The target is a PK_C domain-containing protein from Hymenolepididae.

Target sequence: SVVSVVTAGPCCPVIAITRHPQVARHLRAYRGLFPFVYTGEKLESWSEDMDMRINAAVTAARRAGIVHPQNNVIIVTGSIAGSGNTNTMQVFQVS

Starting nanobody, numbered sequentially like the target: EVQLVESGGGVVQPGGSLRLSCVASRITFNVVLMAWYRQTPGNQRDWLATIGLFGGTDYADSVKGRFTVSRDNAKNTVYLQMNSLRPEDTALYYCRDEIFEYWGQGTLVTVSS

Folding the sequences together gives this model.
Amino acid sequence: SVVSVVTAGPCCPVIAITRHPQVARHLRAYRGLFPFVYTGEKLESWSEDMDMRINAAVTAARRAGIVHPQNNVIIVTGSIAGSGNTNTMQVFQVS
Amino acid sequence: EVQLVESGGGVVQPGGSLRLSCVASRITFNVVLMAWYRQTPGNQRDWLATIGLFGGTDYADSVKGRFTVSRDNAKNTVYLQMNSLRPEDTALYYCRDEIFEYWGQGTLVTVSS
Repeated sequence: SVVSVVTAGPCCPVIAITRHPQVARHLRAYRGLFPFVYTGEKLESWSEDMDMRINAAVTAARRAGIVHPQNNVIIVTGSIAGSGNTNTMQVFQVS
Repeated sequence: EVQLVESGGGVVQPGGSLRLSCVASRITFNVVLMAWYRQTPGNQRDWLATIGLFGGTDYADSVKGRFTVSRDNAKNTVYLQMNSLRPEDTALYYCRDEIFEYWGQGTLVTVSS
């Protein structure tokens, strides 16, 4: 898949989006992984909710100097509906 | 730096329609958050609409129902469909990458009889 090819290629930052601070604390142990705690309310529309989380996380990463226009980024989100117990990897690959 | 190029502006009669395009380049991934603005003479740039990567949209009250923003990620292009145009819609229209804060050069829309 495209995900497998990207992870074997050049280094790129991984942004892990979670609503749960305890998950973010555990994730800080991994090099190259940038946890982001999203505190906004869950929206009913899946696409609007996903966009709000991604927009906030990428904005924060840009301000932190982690994301640049010339580099790929991998975005990992938590499980559906904010359950927080299972992380679902969603790979955001641009080319 | 990101390069944004708007197109599709022109002269149209009141009640008419135009479709603006904004093509993004010099970026290795799709634009995450893109917005359309317009600027009339003597005024600040006004926000019109925003579209996220997964298609979430938001609109200013002044254009809601008449303008529709959409995107084609395969072409890294964002569109603004403008319907029921009025003379007060005459303006220079800009797209802006809201994450990296880059502006396009603008495309002129003139609505006159």

Every structure and outcome here is a computed prediction, not a laboratory measurement.

## Tryptophan in CDR3

What happens when the binder's CDR3 changes from F to W at position 100? The calculation disfavors this mutant. The starting design has no reliably predicted placement on the target, and the larger ring does not supply one. The start remains the incumbent, the best design so far.

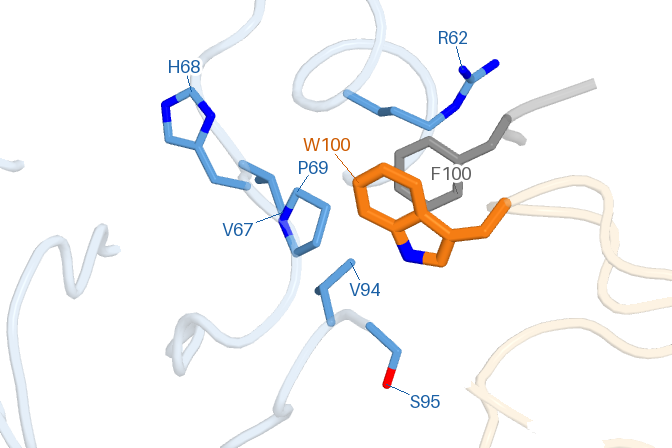
F to W at position 100 near target R62, V67, H68 and P69, with the old side chain gray, the new orange and target residues blue. The close-ups each come from a single predicted structure, whose polar contacts are dashed; only those that persist from model to model count as bonds in the text.

## Bulk and charge

How about T to W at position 28 and V to L at 32 in CDR1, with F to R at 54 in CDR2? This combination is disfavored. It adds bulk and a positive charge, but the binder's placement stays uncertain, so contacts cannot explain the result.

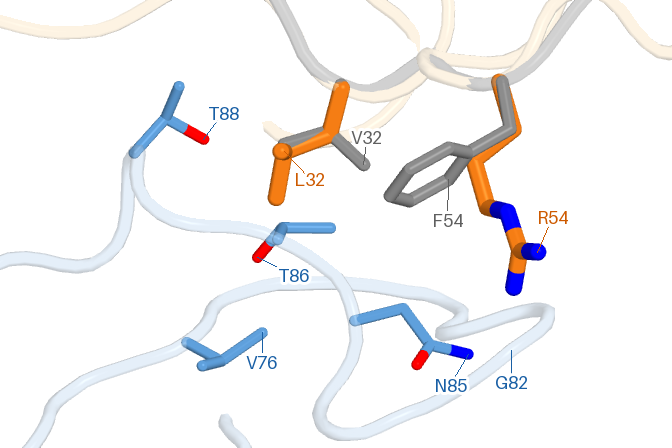
F to R at 54 and V to L at 32 near target V76, N85 and T86, with the incumbent overlaid on the mutant.

## Position 99

Does I to W at position 99 help CDR3? No, the calculation prefers the incumbent. Tryptophan offers more surface to bury, yet no dependable interface emerges.

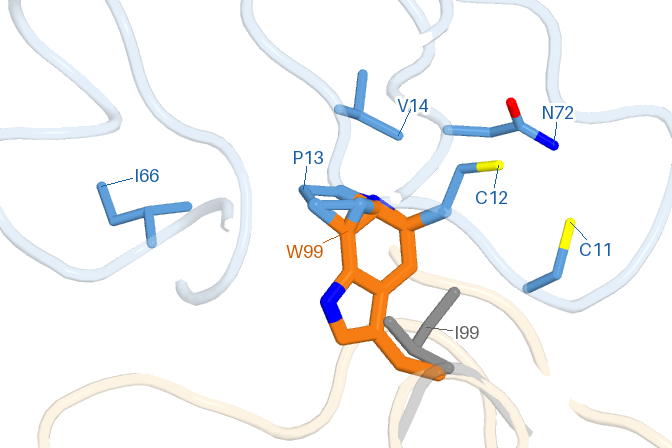
I to W at 99 near target P13, V14 and I66, with the incumbent overlaid on the mutant.

## Glycine, leucine and tryptophan

What if F to G at position 29, F to L at 54 and F to W at 100 come together? The mutant is disfavored. It replaces a phenylalanine in each CDR and still lacks a trustworthy placement, leaving no way to apportion blame.

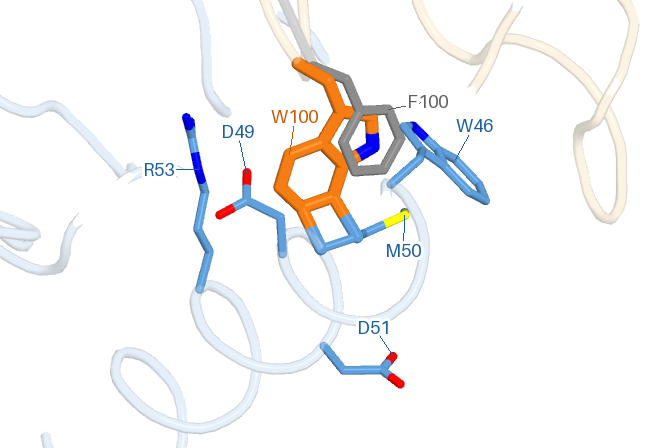
F to W at 100 near target W46, M50 and D51, with the incumbent overlaid on the mutant.

## The end of CDR3

Can F to I at position 100, E to D at 101 and Y to K at 102 improve matters? The calculation disfavors them. CDR3 loses its aromatic rings and gains a positive charge, while the binding site remains unresolved.

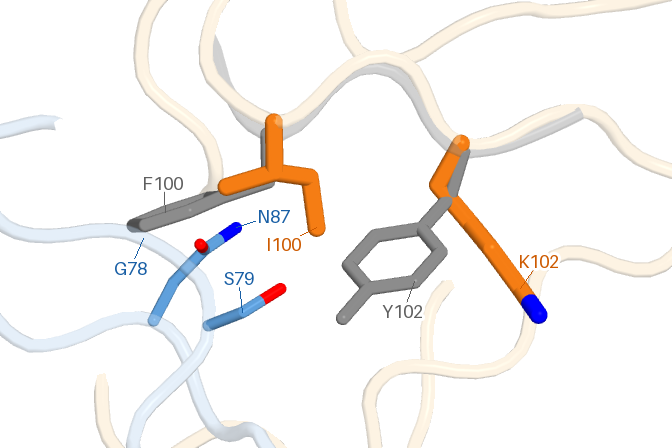
F to I at 100 and Y to K at 102 near target G78, S79 and N87, with the incumbent overlaid on the mutant.

## Glycine, threonine and tryptophan

What follows from F to G at position 29, L to T at 33 and F to W at 100? This mutant is favored by the calculation and becomes the incumbent, carrying all three changes forward.

A well-defined interface now appears. In CDR1, the backbone of G29 hydrogen-bonds to target N72 and S95, while T33 hydrogen-bonds to N55 on a target helix, something a leucine side chain cannot do. In CDR3, W100 rests against target R62, V67, H68 and P69, a patch that plausibly suits a broad ring.

It is tempting to credit T33, since G29 and W100 have already appeared in a disfavored mutant. But that mutant also changed position 54, so the credit stays with the group.

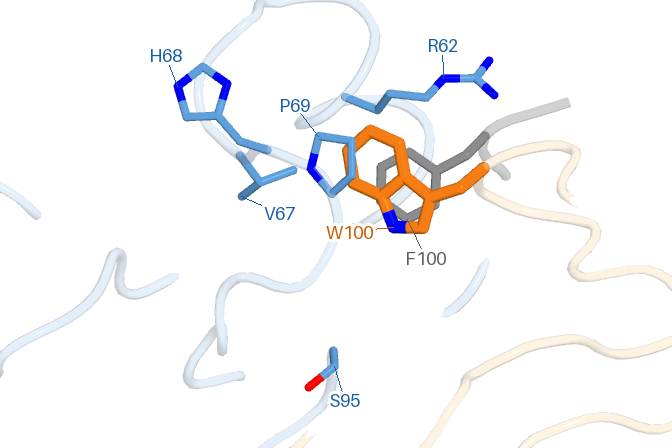
F to W at 100 beside target R62, V67, H68 and P69.

## Positions 30, 31 and 55

Is there room for N to Y at position 30 and V to I at 31 in CDR1, plus G to I at 55 in CDR2? The calculation strongly disfavors this, and the interface becomes uncertain. In the incumbent, N30 pairs backbone to backbone with target S95, V31 grazes that residue, and the G55 backbone hydrogen-bonds to target D51. Larger side chains may disturb these close approaches, though no single change is isolated.

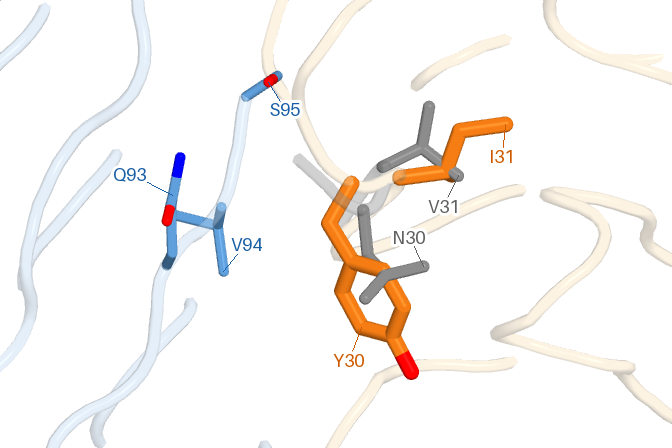
N to Y at 30 and V to I at 31 near target Q93, V94 and S95, overlaid on the incumbent's pose.

## Isoleucine at 54

Will F to I at position 54 serve CDR2? It is heavily disfavored, with no reliable placement left. The binder's F54 sits against target W46, S47, M50, D51, I54 and F92, and its backbone hydrogen-bonds to D51. Isoleucine keeps the hydrophobic character, so shape is the likelier problem: it branches right beside the backbone.

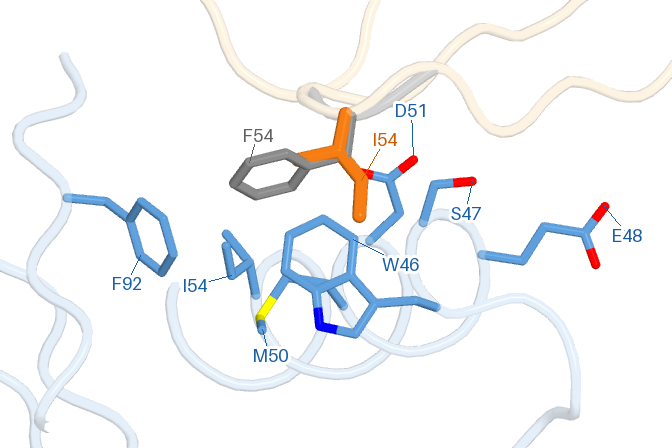
F to I at 54 among target W46, M50, I54 and F92, overlaid on the incumbent's pose.

## Proline at 52

How does CDR2 take G to P at position 52? The mutant is strongly disfavored and loses its defined interface. G52 only brushes target D51, so that contact explains little. Proline restricts backbone angles and may distort the adjoining residues that bond to D51.

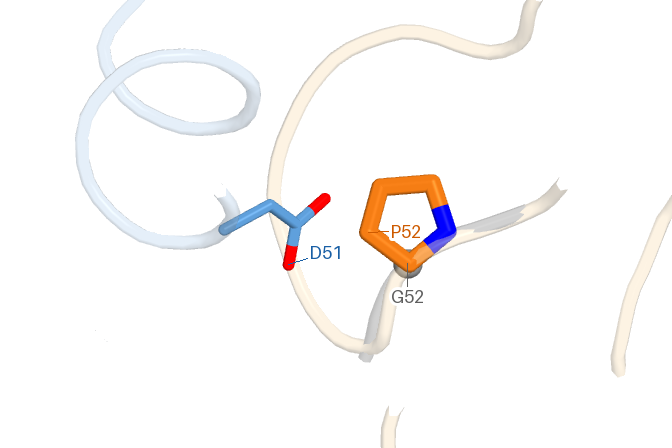
G to P at 52 near target D51, overlaid on the incumbent's pose.

## Serine at 28

Does T to S at position 28 matter in CDR1? The calculation is essentially indifferent, and the incumbent stays. Both residues carry a hydroxyl and hydrogen-bond to target N72, suggesting that threonine's methyl group contributes little.

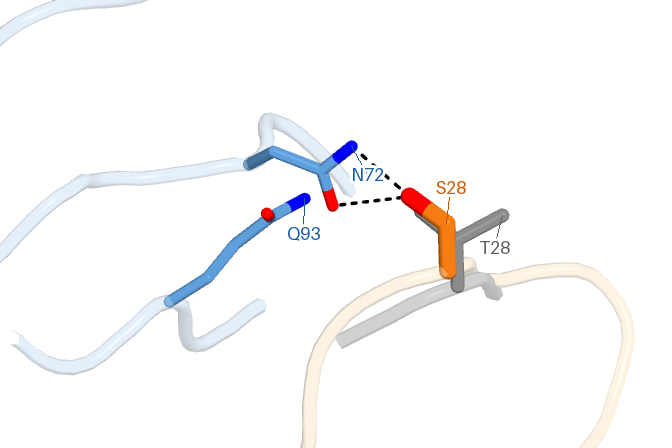
T to S at 28 beside target N72 and Q93.

## Tyrosine at 54

What about F to Y at position 54? The calculation disfavors it sharply and no longer places the binder reliably. Only a hydroxyl is added, but it lengthens the side chain and may push a polar group among target W46, M50 and F92 without a suitable partner.

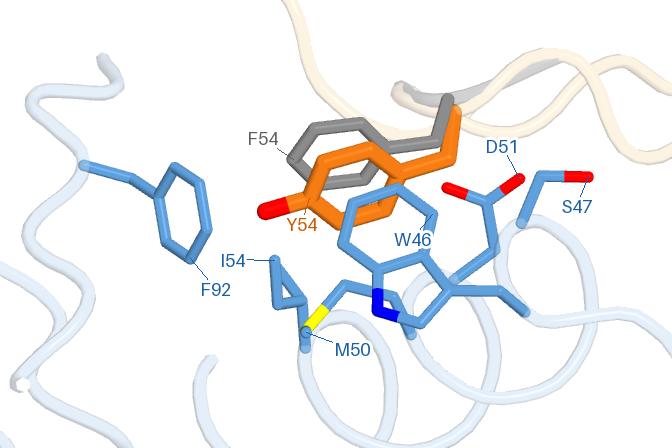
F to Y at 54 among target W46, M50, I54 and F92, overlaid on the incumbent's pose.

## Serine at 56

What does G to S at position 56 do for CDR2? The change is favored, and S56 joins the incumbent. Glycine offers target D51 only a backbone hydrogen bond. Serine keeps it, adds a side-chain bond to D51 and touches target E48. A small hydroxyl donor suits a carboxylate, which probably explains the gain.

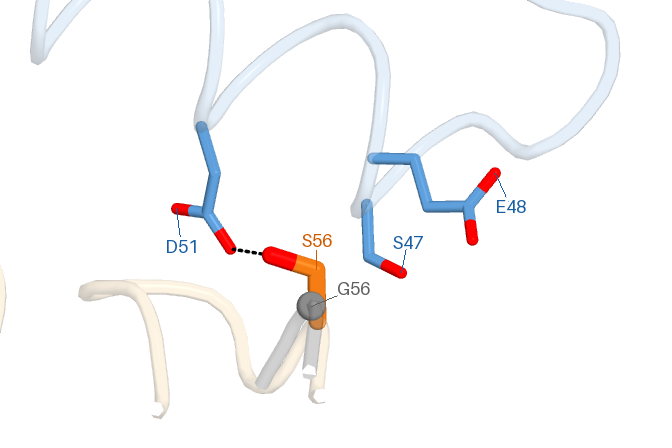
G to S at 56 beside target S47, E48 and D51.

## Leucine at 54

How does F to L at position 54 fare? The calculation favors it, making this mutant the incumbent. The binder's L54 retains the contacts with target W46, S47, M50, D51 and F92, along with the backbone bond to D51. It gives up target I54, but the neighboring binder residue L53 now meets both I54 and F92.

Leucine is smaller than phenylalanine, nonpolar unlike tyrosine's tip, and branched farther out than isoleucine, so it may let the loop settle more snugly. The same change appeared in an earlier disfavored mutant, so its value may depend on the rest of the interface.

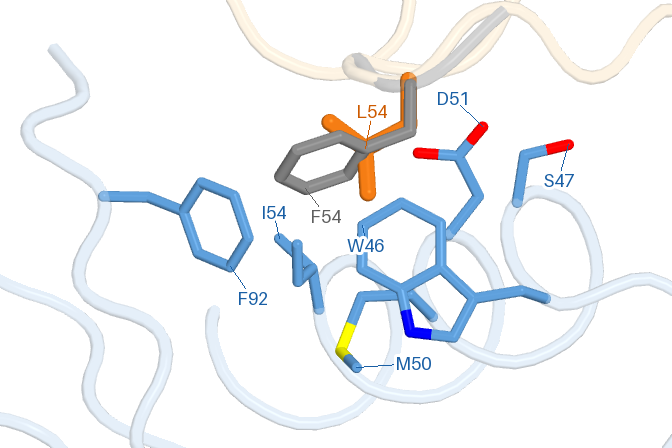
F to L at 54 among target W46, M50, I54 and F92.

## Positions 30, 32 and 53

Would N to I at position 30, V to I at 32 and L to P at 53 be an advance? Together they are strongly disfavored, although the binder keeps a defined placement. N30's backbone bonds to target Q93 and S95 give way to a glancing contact with Q93. P53, lacking an amide hydrogen, loses the backbone bond to target D51, and its contact with F92 goes too. Binder Y102 also leaves target P69. I32 reaches target V58 as well as V94, but the losses apparently outweigh this.

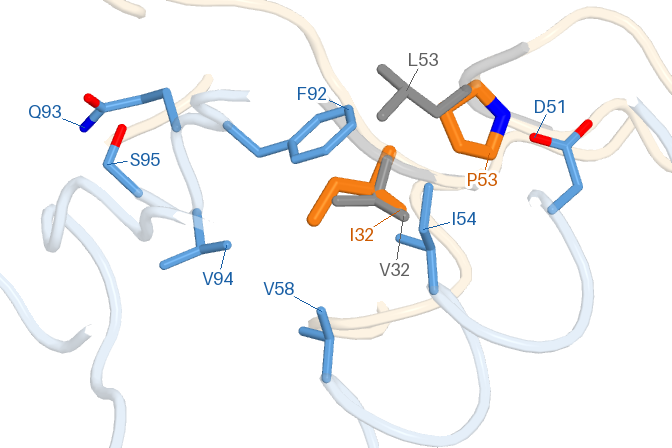
L to P at 53 and V to I at 32 near target D51, I54, V58, F92 and V94.

## Alanine at 55

Can CDR2 accept G to A at position 55? The calculation neither favors nor disfavors it appreciably, so the incumbent keeps glycine. The backbone bond to target D51 survives, and the methyl adds no new contact.

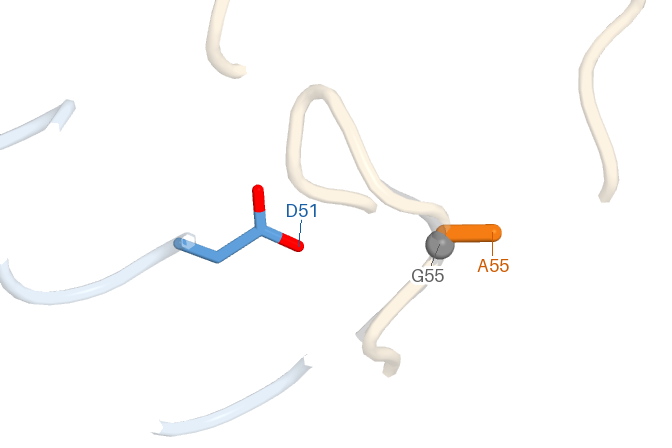
G to A at 55 beside target D51.

## Alanines in CDR2 and CDR3

What if G to A at position 52, G to A at 55 and Y to A at 102 are combined? This mutant is heavily disfavored, and its placement is unreliable. Since A55 alone is tolerated, suspicion falls on the other changes or on the combination. A52 may crowd the loop near target D51, while A102 removes the ring that lies against target P69.

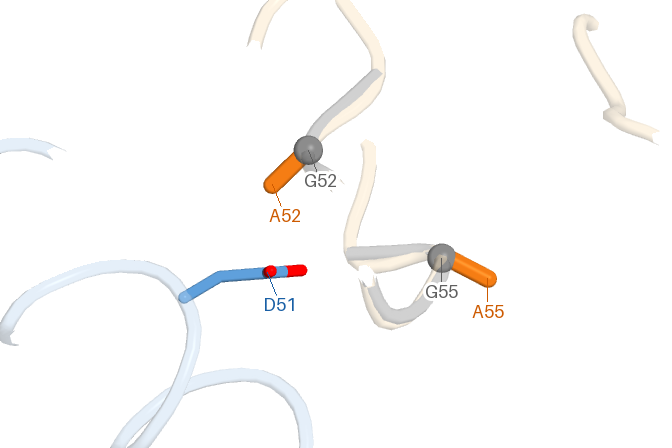
G to A at 52 and 55 near target D51, overlaid on the incumbent's pose.

## Lysine at 56

Is S to K at position 56 an improvement? Far from it: the calculation strongly disfavors the mutant and cannot settle on an interface. A positive charge might seem ideal beside target E48 and D51, but lysine removes the hydroxyl that bonds to D51. Glycine and serine both fit here, so lysine may simply be too long.

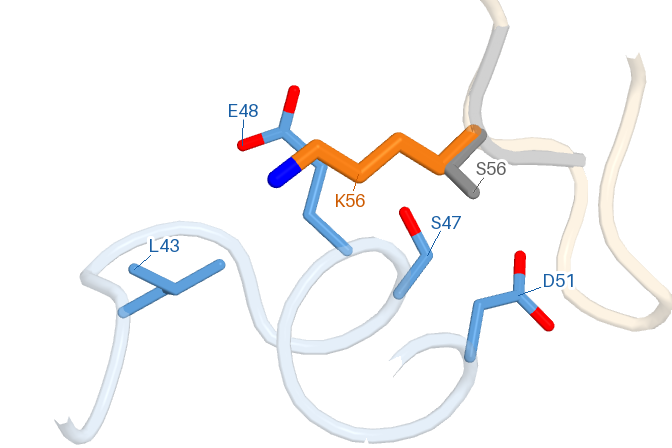
S to K at 56 near target S47, E48 and D51, overlaid on the incumbent's pose.

## Methionine at 32

Does CDR1 benefit from V to M at position 32? The change is strongly disfavored, leaving the placement in doubt. Binder V32 nestles against V94 on a target strand. Methionine is also hydrophobic, but its longer, flexible chain may fit poorly there.

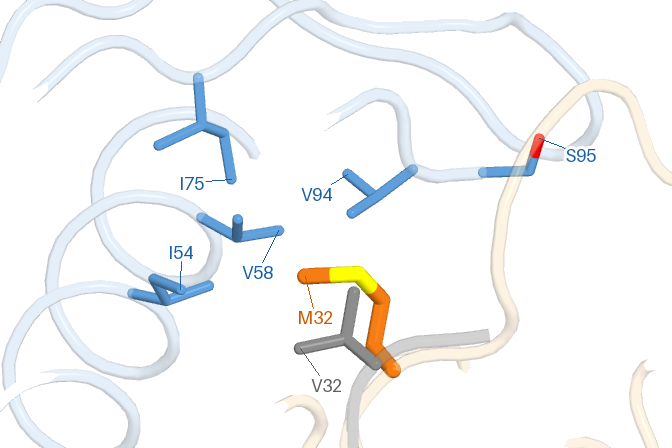
V to M at 32 near target I54, V58 and V94, overlaid on the incumbent's pose.

## What the predictions favor

The best design carries G29, T33, L54, S56 and W100, and the calculation favors it far above the start.

Final sequence: EVQLVESGGGVVQPGGSLRLSCVASRITGNVVTMAWYRQTPGNQRDWLATIGLLGSTDYADSVKGRFTVSRDNAKNTVYLQMNSLRPEDTALYYCRDEIWEYWGQGTLVTVSS

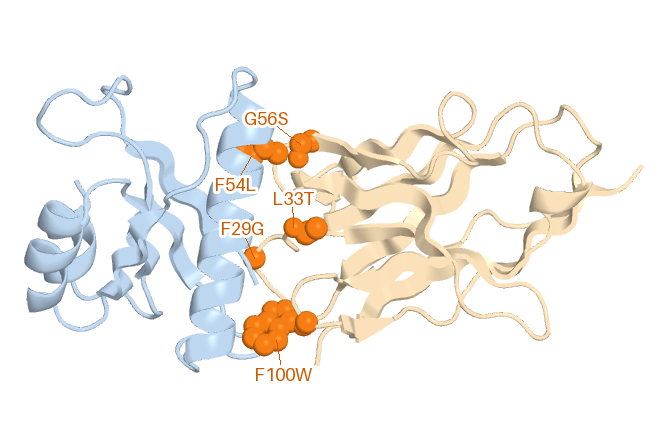
The final complex, with the target pale blue, the binder pale orange and side chains that differ from the start as orange spheres.

In CDR2, the predictions favor a loop that surrounds target D51 with backbone hydrogen bonds from positions 53 to 56, reinforced by a serine hydroxyl at 56. Leucines at 53 and 54 cover the hydrophobic patch formed by target W46, M50, I54 and F92. Position 55 accepts glycine or alanine.

In CDR1, the modelled interface uses the backbone of G29 and N30 to engage target N72, Q93 and S95. It pairs a small hydroxyl residue at 28 with target N72, a compact valine at 32 with V94, and threonine at 33 with N55. In CDR3, I99 meets target V58 and R62, while the rings of W100 and Y102 lie against the loop containing P69.

The predictions argue against proline at 52, isoleucine or tyrosine at 54, lysine at 56 and methionine at 32. Combinations that disturb the backbone bonds around binder positions 30 and 53 are also best avoided, since a matching charge or extra hydrophobic surface appears to count for little here without the shape to fit.